Shaping a minibinder against a TlpA family disulfide reductase

The target is a TlpA family protein disulfide reductase from Actinomycetota, a relative of thioredoxin.

Its sequence is: MILRHRRAITTIPRLGLFMAALVVGACGGGSSDSASGPSAVKFTAADGSEASLSSMAGTPVVVNMWATWCTPCVKEMPAFDEVASSTDGVRVIGVNVGDTAEAASEFADELGVTYEQFTDPDGNLSTALAVSGLPATAFVDADGKVVDVHQGAYTADELRDAISQHFPDPDGGTTP

The starting design, a minibinder of 64 residues, is: SEEDVIDAIMDRIMTTLSDEMFILMKTSRDKALVRRAQDAARPLQRAYLPYRRRRQRRKAARRQ

Backbone model:
Amino acid sequence: MILRHRRAITTIPRLGLFMAALVVGACGGGSSDSASGPSAVKFTAADGSEASLSSMAGTPVVVNMWATWCTPCVKEMPAFDEVASSTDGVRVIGVNVGDTAEAASEFADELGVTYEQFTDPDGNLSTALAVSGLPATAFVDADGKVVDVHQGAYTADELRDAISQHFPDPDGGTTP
Amino acid sequence: SEEDVIDAIMDRIMTTLSDEMFILMKTSRDKALVRRAQDAARPLQRAYLPYRRRRQRRKAARRQ
Repeated sequence: MILRHRRAITTIPRLGLFMAALVVGACGGGSSDSASGPSAVKFTAADGSEASLSSMAGTPVVVNMWATWCTPCVKEMPAFDEVASSTDGVRVIGVNVGDTAEAASEFADELGVTYEQFTDPDGNLSTALAVSGLPATAFVDADGKVVDVHQGAYTADELRDAISQHFPDPDGGTTP
Repeated sequence: SEEDVIDAIMDRIMTTLSDEMFILMKTSRDKALVRRAQDAARPLQRAYLPYRRRRQRRKAARRQ
């Protein structure tokens, strides 16, 4: 799923990021120190393996928190699927809150969405992000830091605007 | 119209259910109760999905 964005960007030189990665001595992309807050919270990948927002450092991440019983969530998920398939330089993921992995997977298939899906059956991520209702969208920068949490539904255009606002250079914009 | 009334009722029911389920999940220490409530709510959402798809197709047709 995510390979499309990375392959589409293969012509872009990685000069600055390469140098920064060598210097940090931070053990590659999975810095546990940057993950002491909400970014350290564990949730589950589709294959059953453990994931966290800090483990996704290296690219901005847009996190769609949803549940099978959340009607506004399922109404907006096609917009996230559209943006995921049409926007380079950000990783769009779904995190199902409170359902079993089986129920979440069946529902995503029924909706026809294809963006990458994770589960958080105990709601640990939504709690750590202080989410007061679903749907909620977290914006995570390339360092794995949560920079904003939005409550409420997005249209595709609103989501694109929000991405541009938080990540004006989704190509991992070089900071001097 | 009857369809518009049904749409409004179903949207209100499903939205209210969504809000209450989130509150229950967040505030309850009885995980078995939360799970049973989620299992009960899921069939309602699943029944609603085909209806919502038909409604969206009609709305798209009316824009033209």

The site centres on the target's Thr68, Trp69, Cys70 and Thr71. Around them lie loops bearing Val97 to Asp99 and Val131 to Leu134, and helices bearing Lys75, Phe107 and Glu110. The binder meets this surface with two helices.

All structures and binding changes described here are computed rather than measured. Each round mutates the reference, meaning the best binder so far, and is compared with it.

Round 1 changes phenylalanine 22 to glycine. In the binder's first helix, Phe22 rests against the target's Trp69 and its loop from Val131 to Leu134. The variant shows reduced predicted binding and cannot be placed reliably on the target. Glycine probably leaves the ring's space empty, and may also loosen the helix.

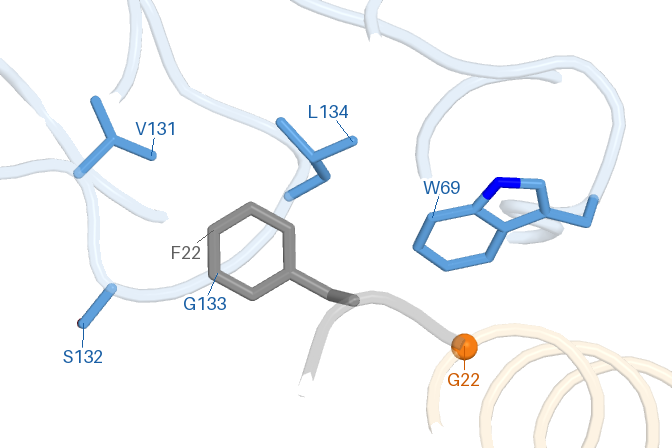
Phenylalanine 22 to glycine, with the old side chain gray, the new residue orange, and the target's Trp69 and Val131 to Leu134 blue. The close-ups each come from a single predicted structure, whose polar contacts are dashed; only those that persist from model to model count as bonds in the text.

Round 2 changes lysine 26 to tyrosine in the first helix and arginine 35 to lysine in the second. Lys26 grazes the target's Val131 and Ser132, and Arg35 its Thr100. With both mutations, binding is expected to decrease. No dependable bound structure emerges, so the contacts cannot explain the loss or assign it to either mutation.

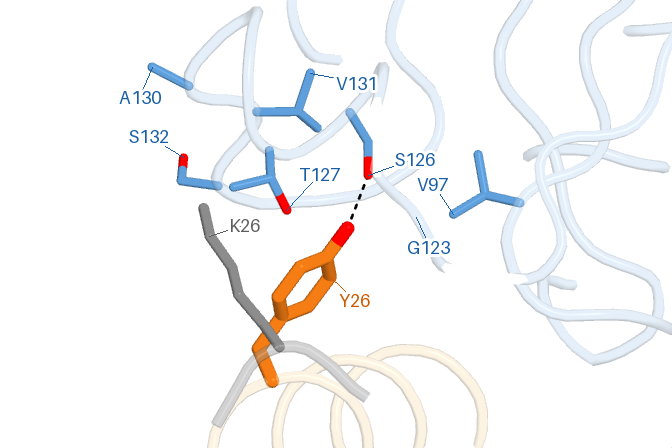
Lysine 26 to tyrosine, near the target's Ser126, Thr127, Val131 and Ser132.

Round 3 changes phenylalanine 22 to tyrosine and leucine 49 to phenylalanine. Phe22 lies against the target's Trp69 and nearby loop, while Leu49, in the second helix, meets its Phe107 and Leu111. The pair hinders predicted binding, and the binder's placement is uncertain. Both side chains grow, so either might crowd its site.

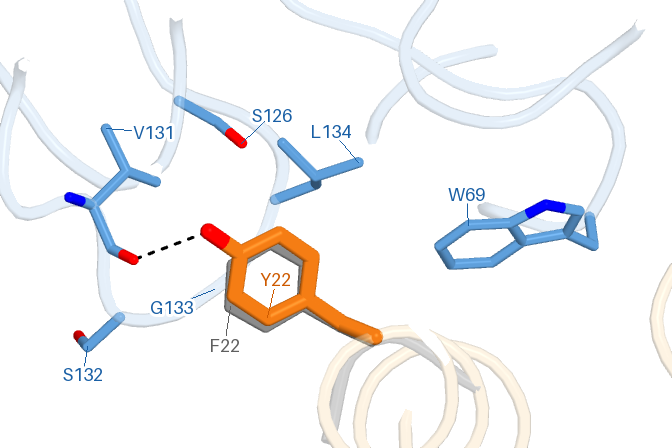
Phenylalanine 22 to tyrosine, beside the target's Trp69 and Val131 to Leu134.

Round 4 changes methionine 25 to glutamine, at a first-helix position touching the target's Trp69 and Val97. The variant shows weaker modelled binding, with no trustworthy arrangement of the complex. A polar amide is probably a poor partner for these nonpolar neighbours. The starting design remains the reference.

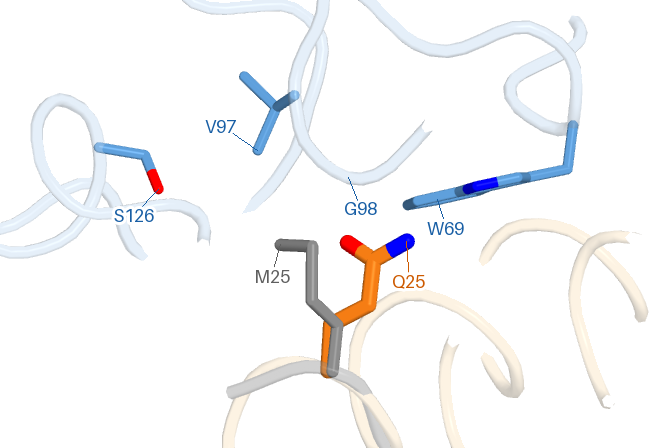
Methionine 25 to glutamine, overlaid on the earlier design's pose near the target's Trp69 and Val97.

Round 5 changes arginine 52 to tyrosine. In the second helix, Arg52 lies against the target's Lys75, bringing positive charges close together. Binding is expected to increase greatly, and the variant becomes the reference. Tyr52 still rests on Lys75. Elsewhere, the binder's Gln45 gains a hydrogen bond to the target's Cys70 backbone, and its Arg42 leaves the target's Ala103. The neutral ring probably removes the repulsion while giving the lysine's hydrocarbon chain a surface to lie on.

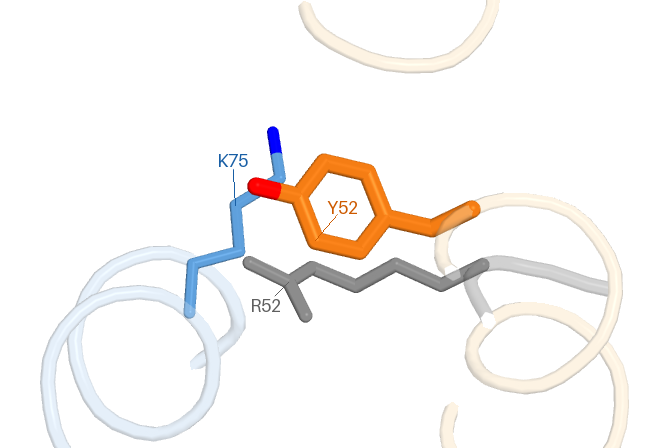
Arginine 52 to tyrosine, beside the target's Lys75.

Round 6 changes arginine 29 to proline and glutamine 45 to leucine. Arg29, in the binder's connecting loop, has no lasting target contact. Gln45, in the second helix, hydrogen bonds to the target's Thr71 and the backbone of Thr68 and Cys70, and touches Val74 and Phe107. Together the mutations help predicted binding, and both are carried forward. Leu45 gives up the hydrogen bonds and nestles among the target's Trp69, Cys70, Thr71, Val74 and Phe107. This largely nonpolar patch may suit leucine, and proline may stiffen the loop, but neither mutation is tested alone.

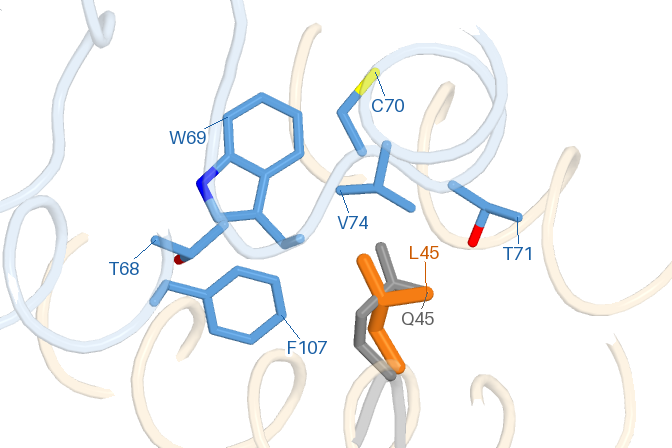
Glutamine 45 to leucine, among the target's Thr68 to Thr71, Val74 and Phe107.

Round 7 changes arginine 42 to aspartate and leucine 45 to valine. Leu45 fills the patch just described. A helical turn away, Arg42 forms a salt bridge with the target's Asp99, hydrogen bonds to Thr68 and leans on Phe107. The variant shows greatly reduced predicted binding. Asp42 only brushes the target's Phe107, and Val45 reaches just Trp69 and Phe107. Shorter side chains and a negative charge facing Asp99 could both contribute.

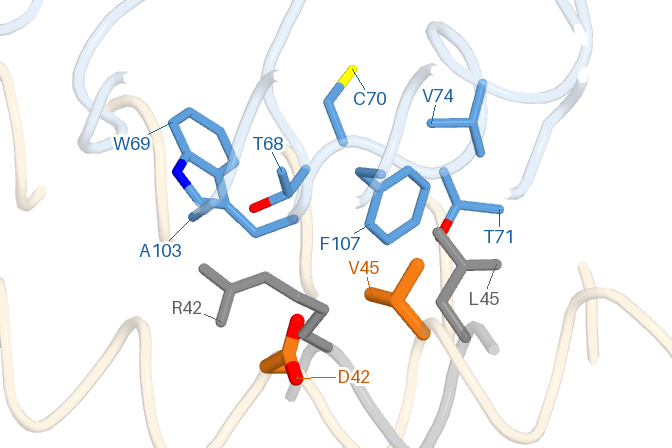
Leucine 45 to valine and arginine 42 to aspartate, near the target's Thr68 to Thr71 and Phe107.

Round 8 changes serine 18 to phenylalanine. From the first helix, Ser18 hydrogen bonds to the target's backbone at Trp69 and Thr71 and touches Cys70. Binding is expected to fall sharply, and the binder has no reliable position. A bulky ring cannot make those bonds and probably does not fit so close to the backbone.

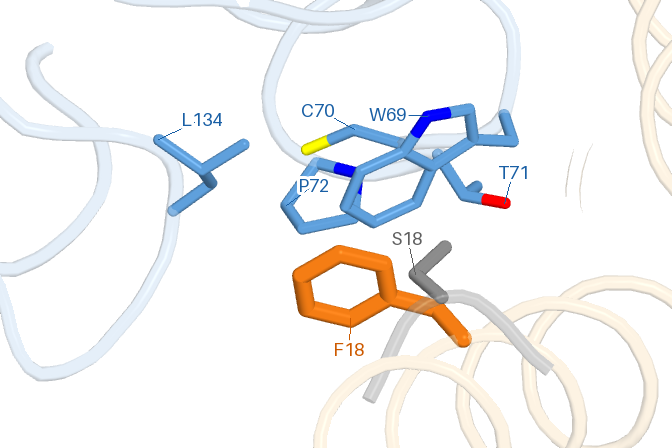
Serine 18 to phenylalanine, beside the target's Trp69 to Pro72 and Leu134.

Round 9 changes phenylalanine 22 to histidine, replacing the ring that spans the target's Trp69 and Val131 to Leu134. The mutation strongly hinders modelled binding. His22 touches only Trp69 and Gly133, and the binder's Ser18 loses its bond to the Trp69 backbone. A smaller, more polar ring seems unable to fill this site.

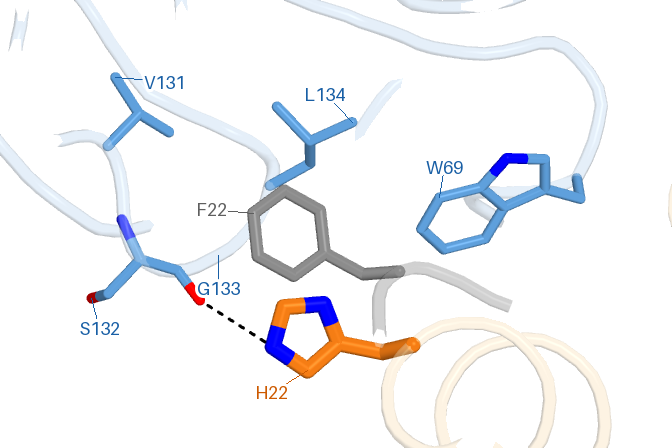
Phenylalanine 22 to histidine, with the target's Trp69 and Val131 to Leu134.

Round 10 changes proline 50 to arginine, at a second-helix position without persistent target contact. The variant shows much weaker predicted binding. Arg50 makes no regular contact either, so the contacts do not explain the result.

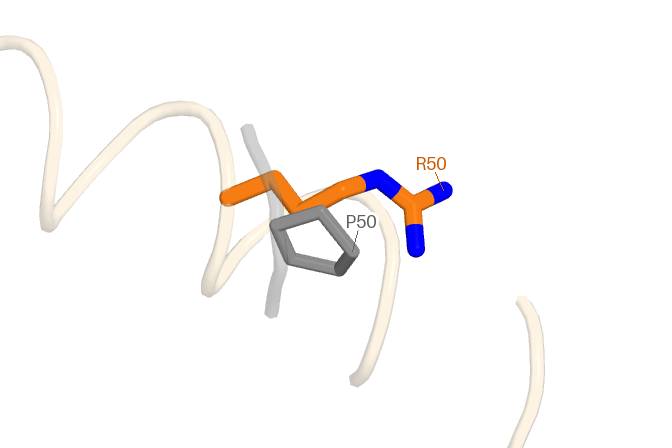
Proline 50 to arginine, with no target residue close enough to draw.

Round 11 changes methionine 25 to isoleucine. Met25 lies against the target's Trp69 and Val97. Binding is expected to decrease greatly. Ile25 keeps Trp69 but loses Val97. Taken with the glutamine variant, this suggests that the position needs both reach and nonpolar character.

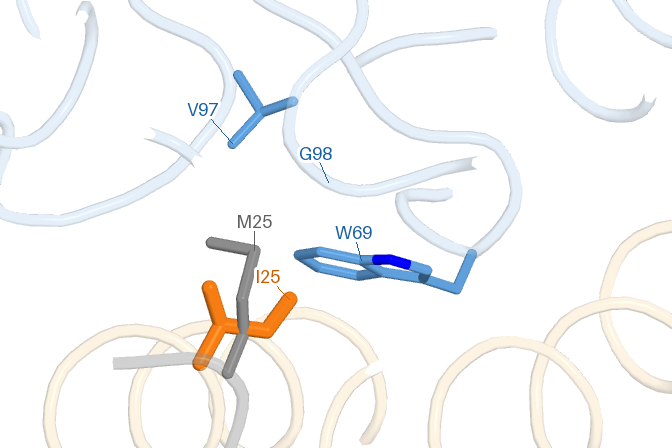
Methionine 25 to isoleucine, near the target's Trp69, Val97 and Gly98.

Round 12 changes proline 43 to aspartate, at another second-helix position without persistent target contact. The mutation helps predicted binding and joins the reference. Asp43 also stays clear of the target, while the binder's Lys26 gains a hydrogen bond to the target's Thr127 and its Gln38 loses one to the target's Gly98 backbone. Direct contacts do not explain the gain, though removing this proline may let the helix settle beside the binder's Arg42.

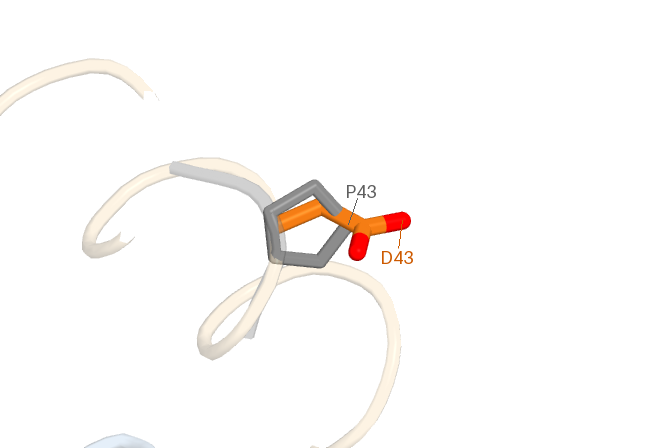
Proline 43 to aspartate, with no target residue close enough to draw.

Round 13 changes aspartate 11 to glutamate. In the first helix, Asp11 forms a salt bridge with the target's Lys75. The variant shows essentially unchanged predicted binding, so Asp11 stays. Glu11 makes the same bridge, suggesting that either length of acidic side chain serves.

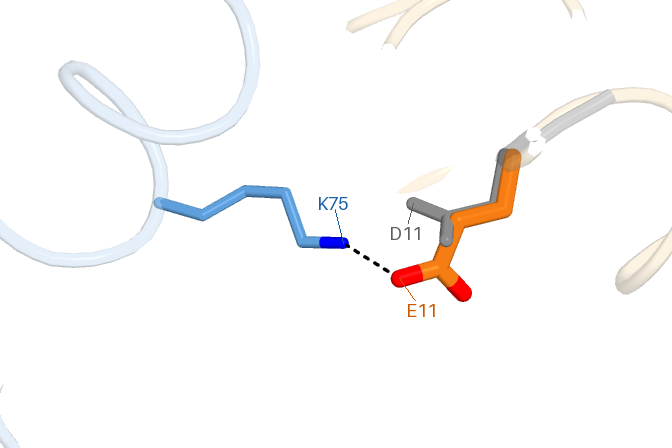
Aspartate 11 to glutamate, beside the target's Lys75.

Round 14 changes phenylalanine 22 to leucine and arginine 42 to histidine. Phe22 covers the target's Trp69 and Val131 to Leu134, and Arg42 engages its Thr68, Asp99 and Phe107. Binding is expected to drop steeply. Leu22 no longer reaches Val131 or Leu134, and His42 stays against Thr68 and Phe107 without bridging to Asp99. Either loss, or both, could be responsible.

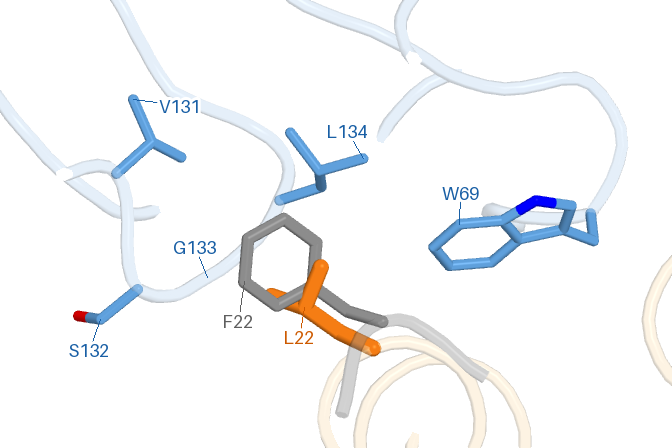
Phenylalanine 22 to leucine, with the target's Trp69 and Val131 to Leu134.

Round 15 changes phenylalanine 22 to glutamate and arginine 35 to threonine. Phe22 has the same partners as before, while Arg35 now has no consistent one. The pair greatly hinders computed binding. Glu22 touches the target's Trp69 and Gly133 and hydrogen bonds to its Leu134 backbone, and Thr35 remains unengaged. Placing a charge in the ring's site is the likelier cause, although an effect of Thr35 cannot be excluded.

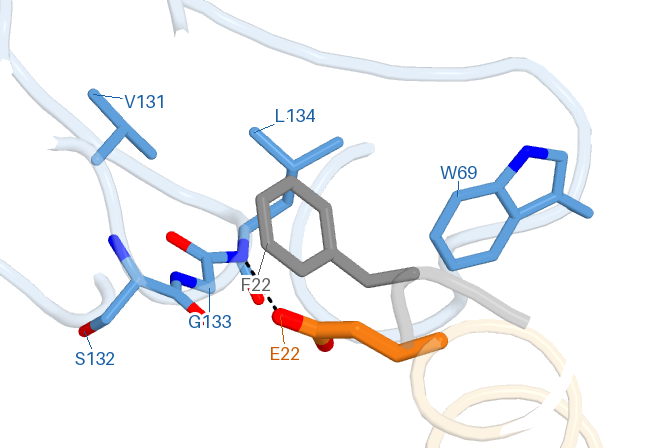
Phenylalanine 22 to glutamate, with the target's Trp69 and Val131 to Leu134.

Round 16 changes tyrosine 48 to phenylalanine. From the second helix, Tyr48 skims the target's Thr71 and Lys75. The variant shows reduced predicted binding. Phe48 holds no stable contact, and the binder's Arg42 loses its hydrogen bond to the target's Thr68. The hydroxyl may suit this polar edge, though such light contacts explain little.

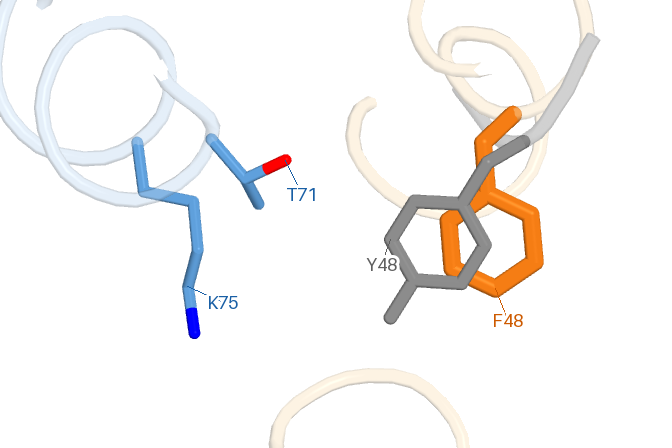
Tyrosine 48 to phenylalanine, near the target's Thr71 and Lys75.

Round 17 changes phenylalanine 22 to glutamine, again where the ring meets the target's Trp69 and nearby loop. Binding is expected to decrease greatly. Gln22 touches Trp69 and Gly133 and bonds to the Leu134 backbone, while the binder's Arg42 loses its polar links to the target's Thr68 and Asp99. Even without a charge, a hydrogen bond apparently cannot replace the ring's broad packing.

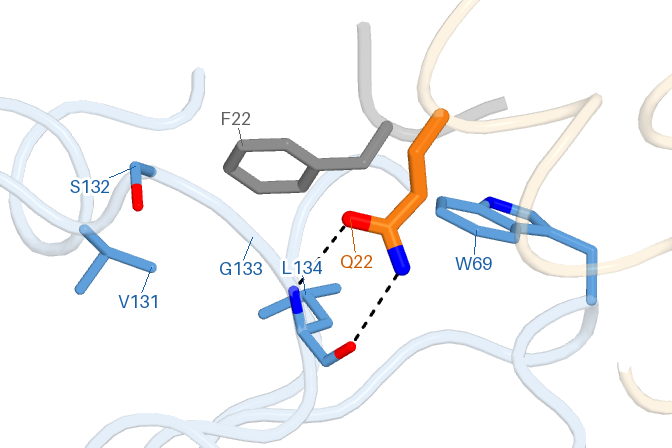
Phenylalanine 22 to glutamine, with the target's Trp69 and Val131 to Leu134.

Round 18 changes lysine 26 to glutamine. In this reference, Lys26 hydrogen bonds to the target's Ser126 and Thr127. The mutation is roughly neutral for predicted binding, and Lys26 stays. Gln26 merely grazes the target's Val131, while the binder's Gln38 regains its bond to the target's Gly98 backbone. The lysine's bonds may be worth little, or the regained bond may offset them.

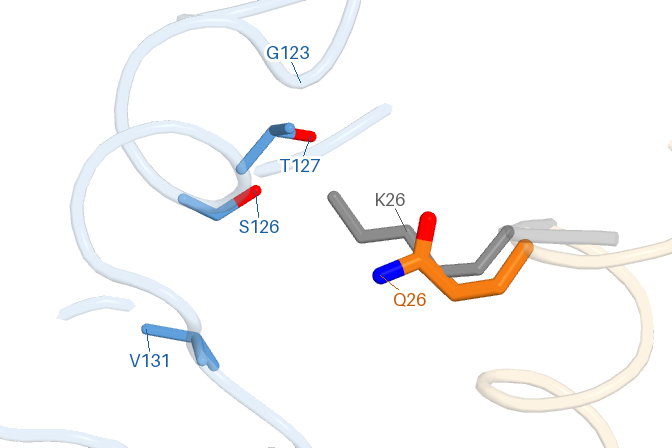
Lysine 26 to glutamine, near the target's Gly123, Ser126, Thr127 and Val131.

The best design overall carries arginine 29 to proline, proline 43 to aspartate, glutamine 45 to leucine and arginine 52 to tyrosine. It is predicted to bind far better than the start, with a confidently modelled interface.

Its sequence is: SEEDVIDAIMDRIMTTLSDEMFILMKTSPDKALVRRAQDAARDLLRAYLPYYRRRQRRKAARRQ

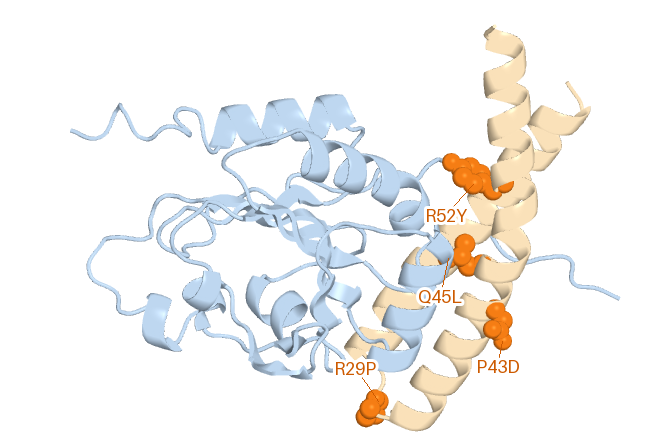
The whole final complex, with the target pale blue, the binder pale orange and the side chains that differ from the start as orange spheres.

The predictions favor a binder that surrounds the target's Trp69 with closely fitted nonpolar side chains. On the first helix, this means phenylalanine at 22 and a long, nonpolar methionine at 25, with a small hydrogen-bonding serine at 18 against the target's backbone. On the second, they favor arginine at 42 to reach the target's Asp99, leucines at 45 and 49 against its Phe107, and tyrosine at 48, although the evidence for 42, 45 and 49 comes from paired mutations. The target's Lys75 is best met by a neutral ring at 52 and either acidic residue at 11.

The predictions disfavor bulk at binder position 18, smaller or polar replacements at 22, shorter or polar ones at 25, and positive charge at 52. Away from the interface, prolines are best judged individually: the favored design has aspartate at 43 but keeps proline at 50.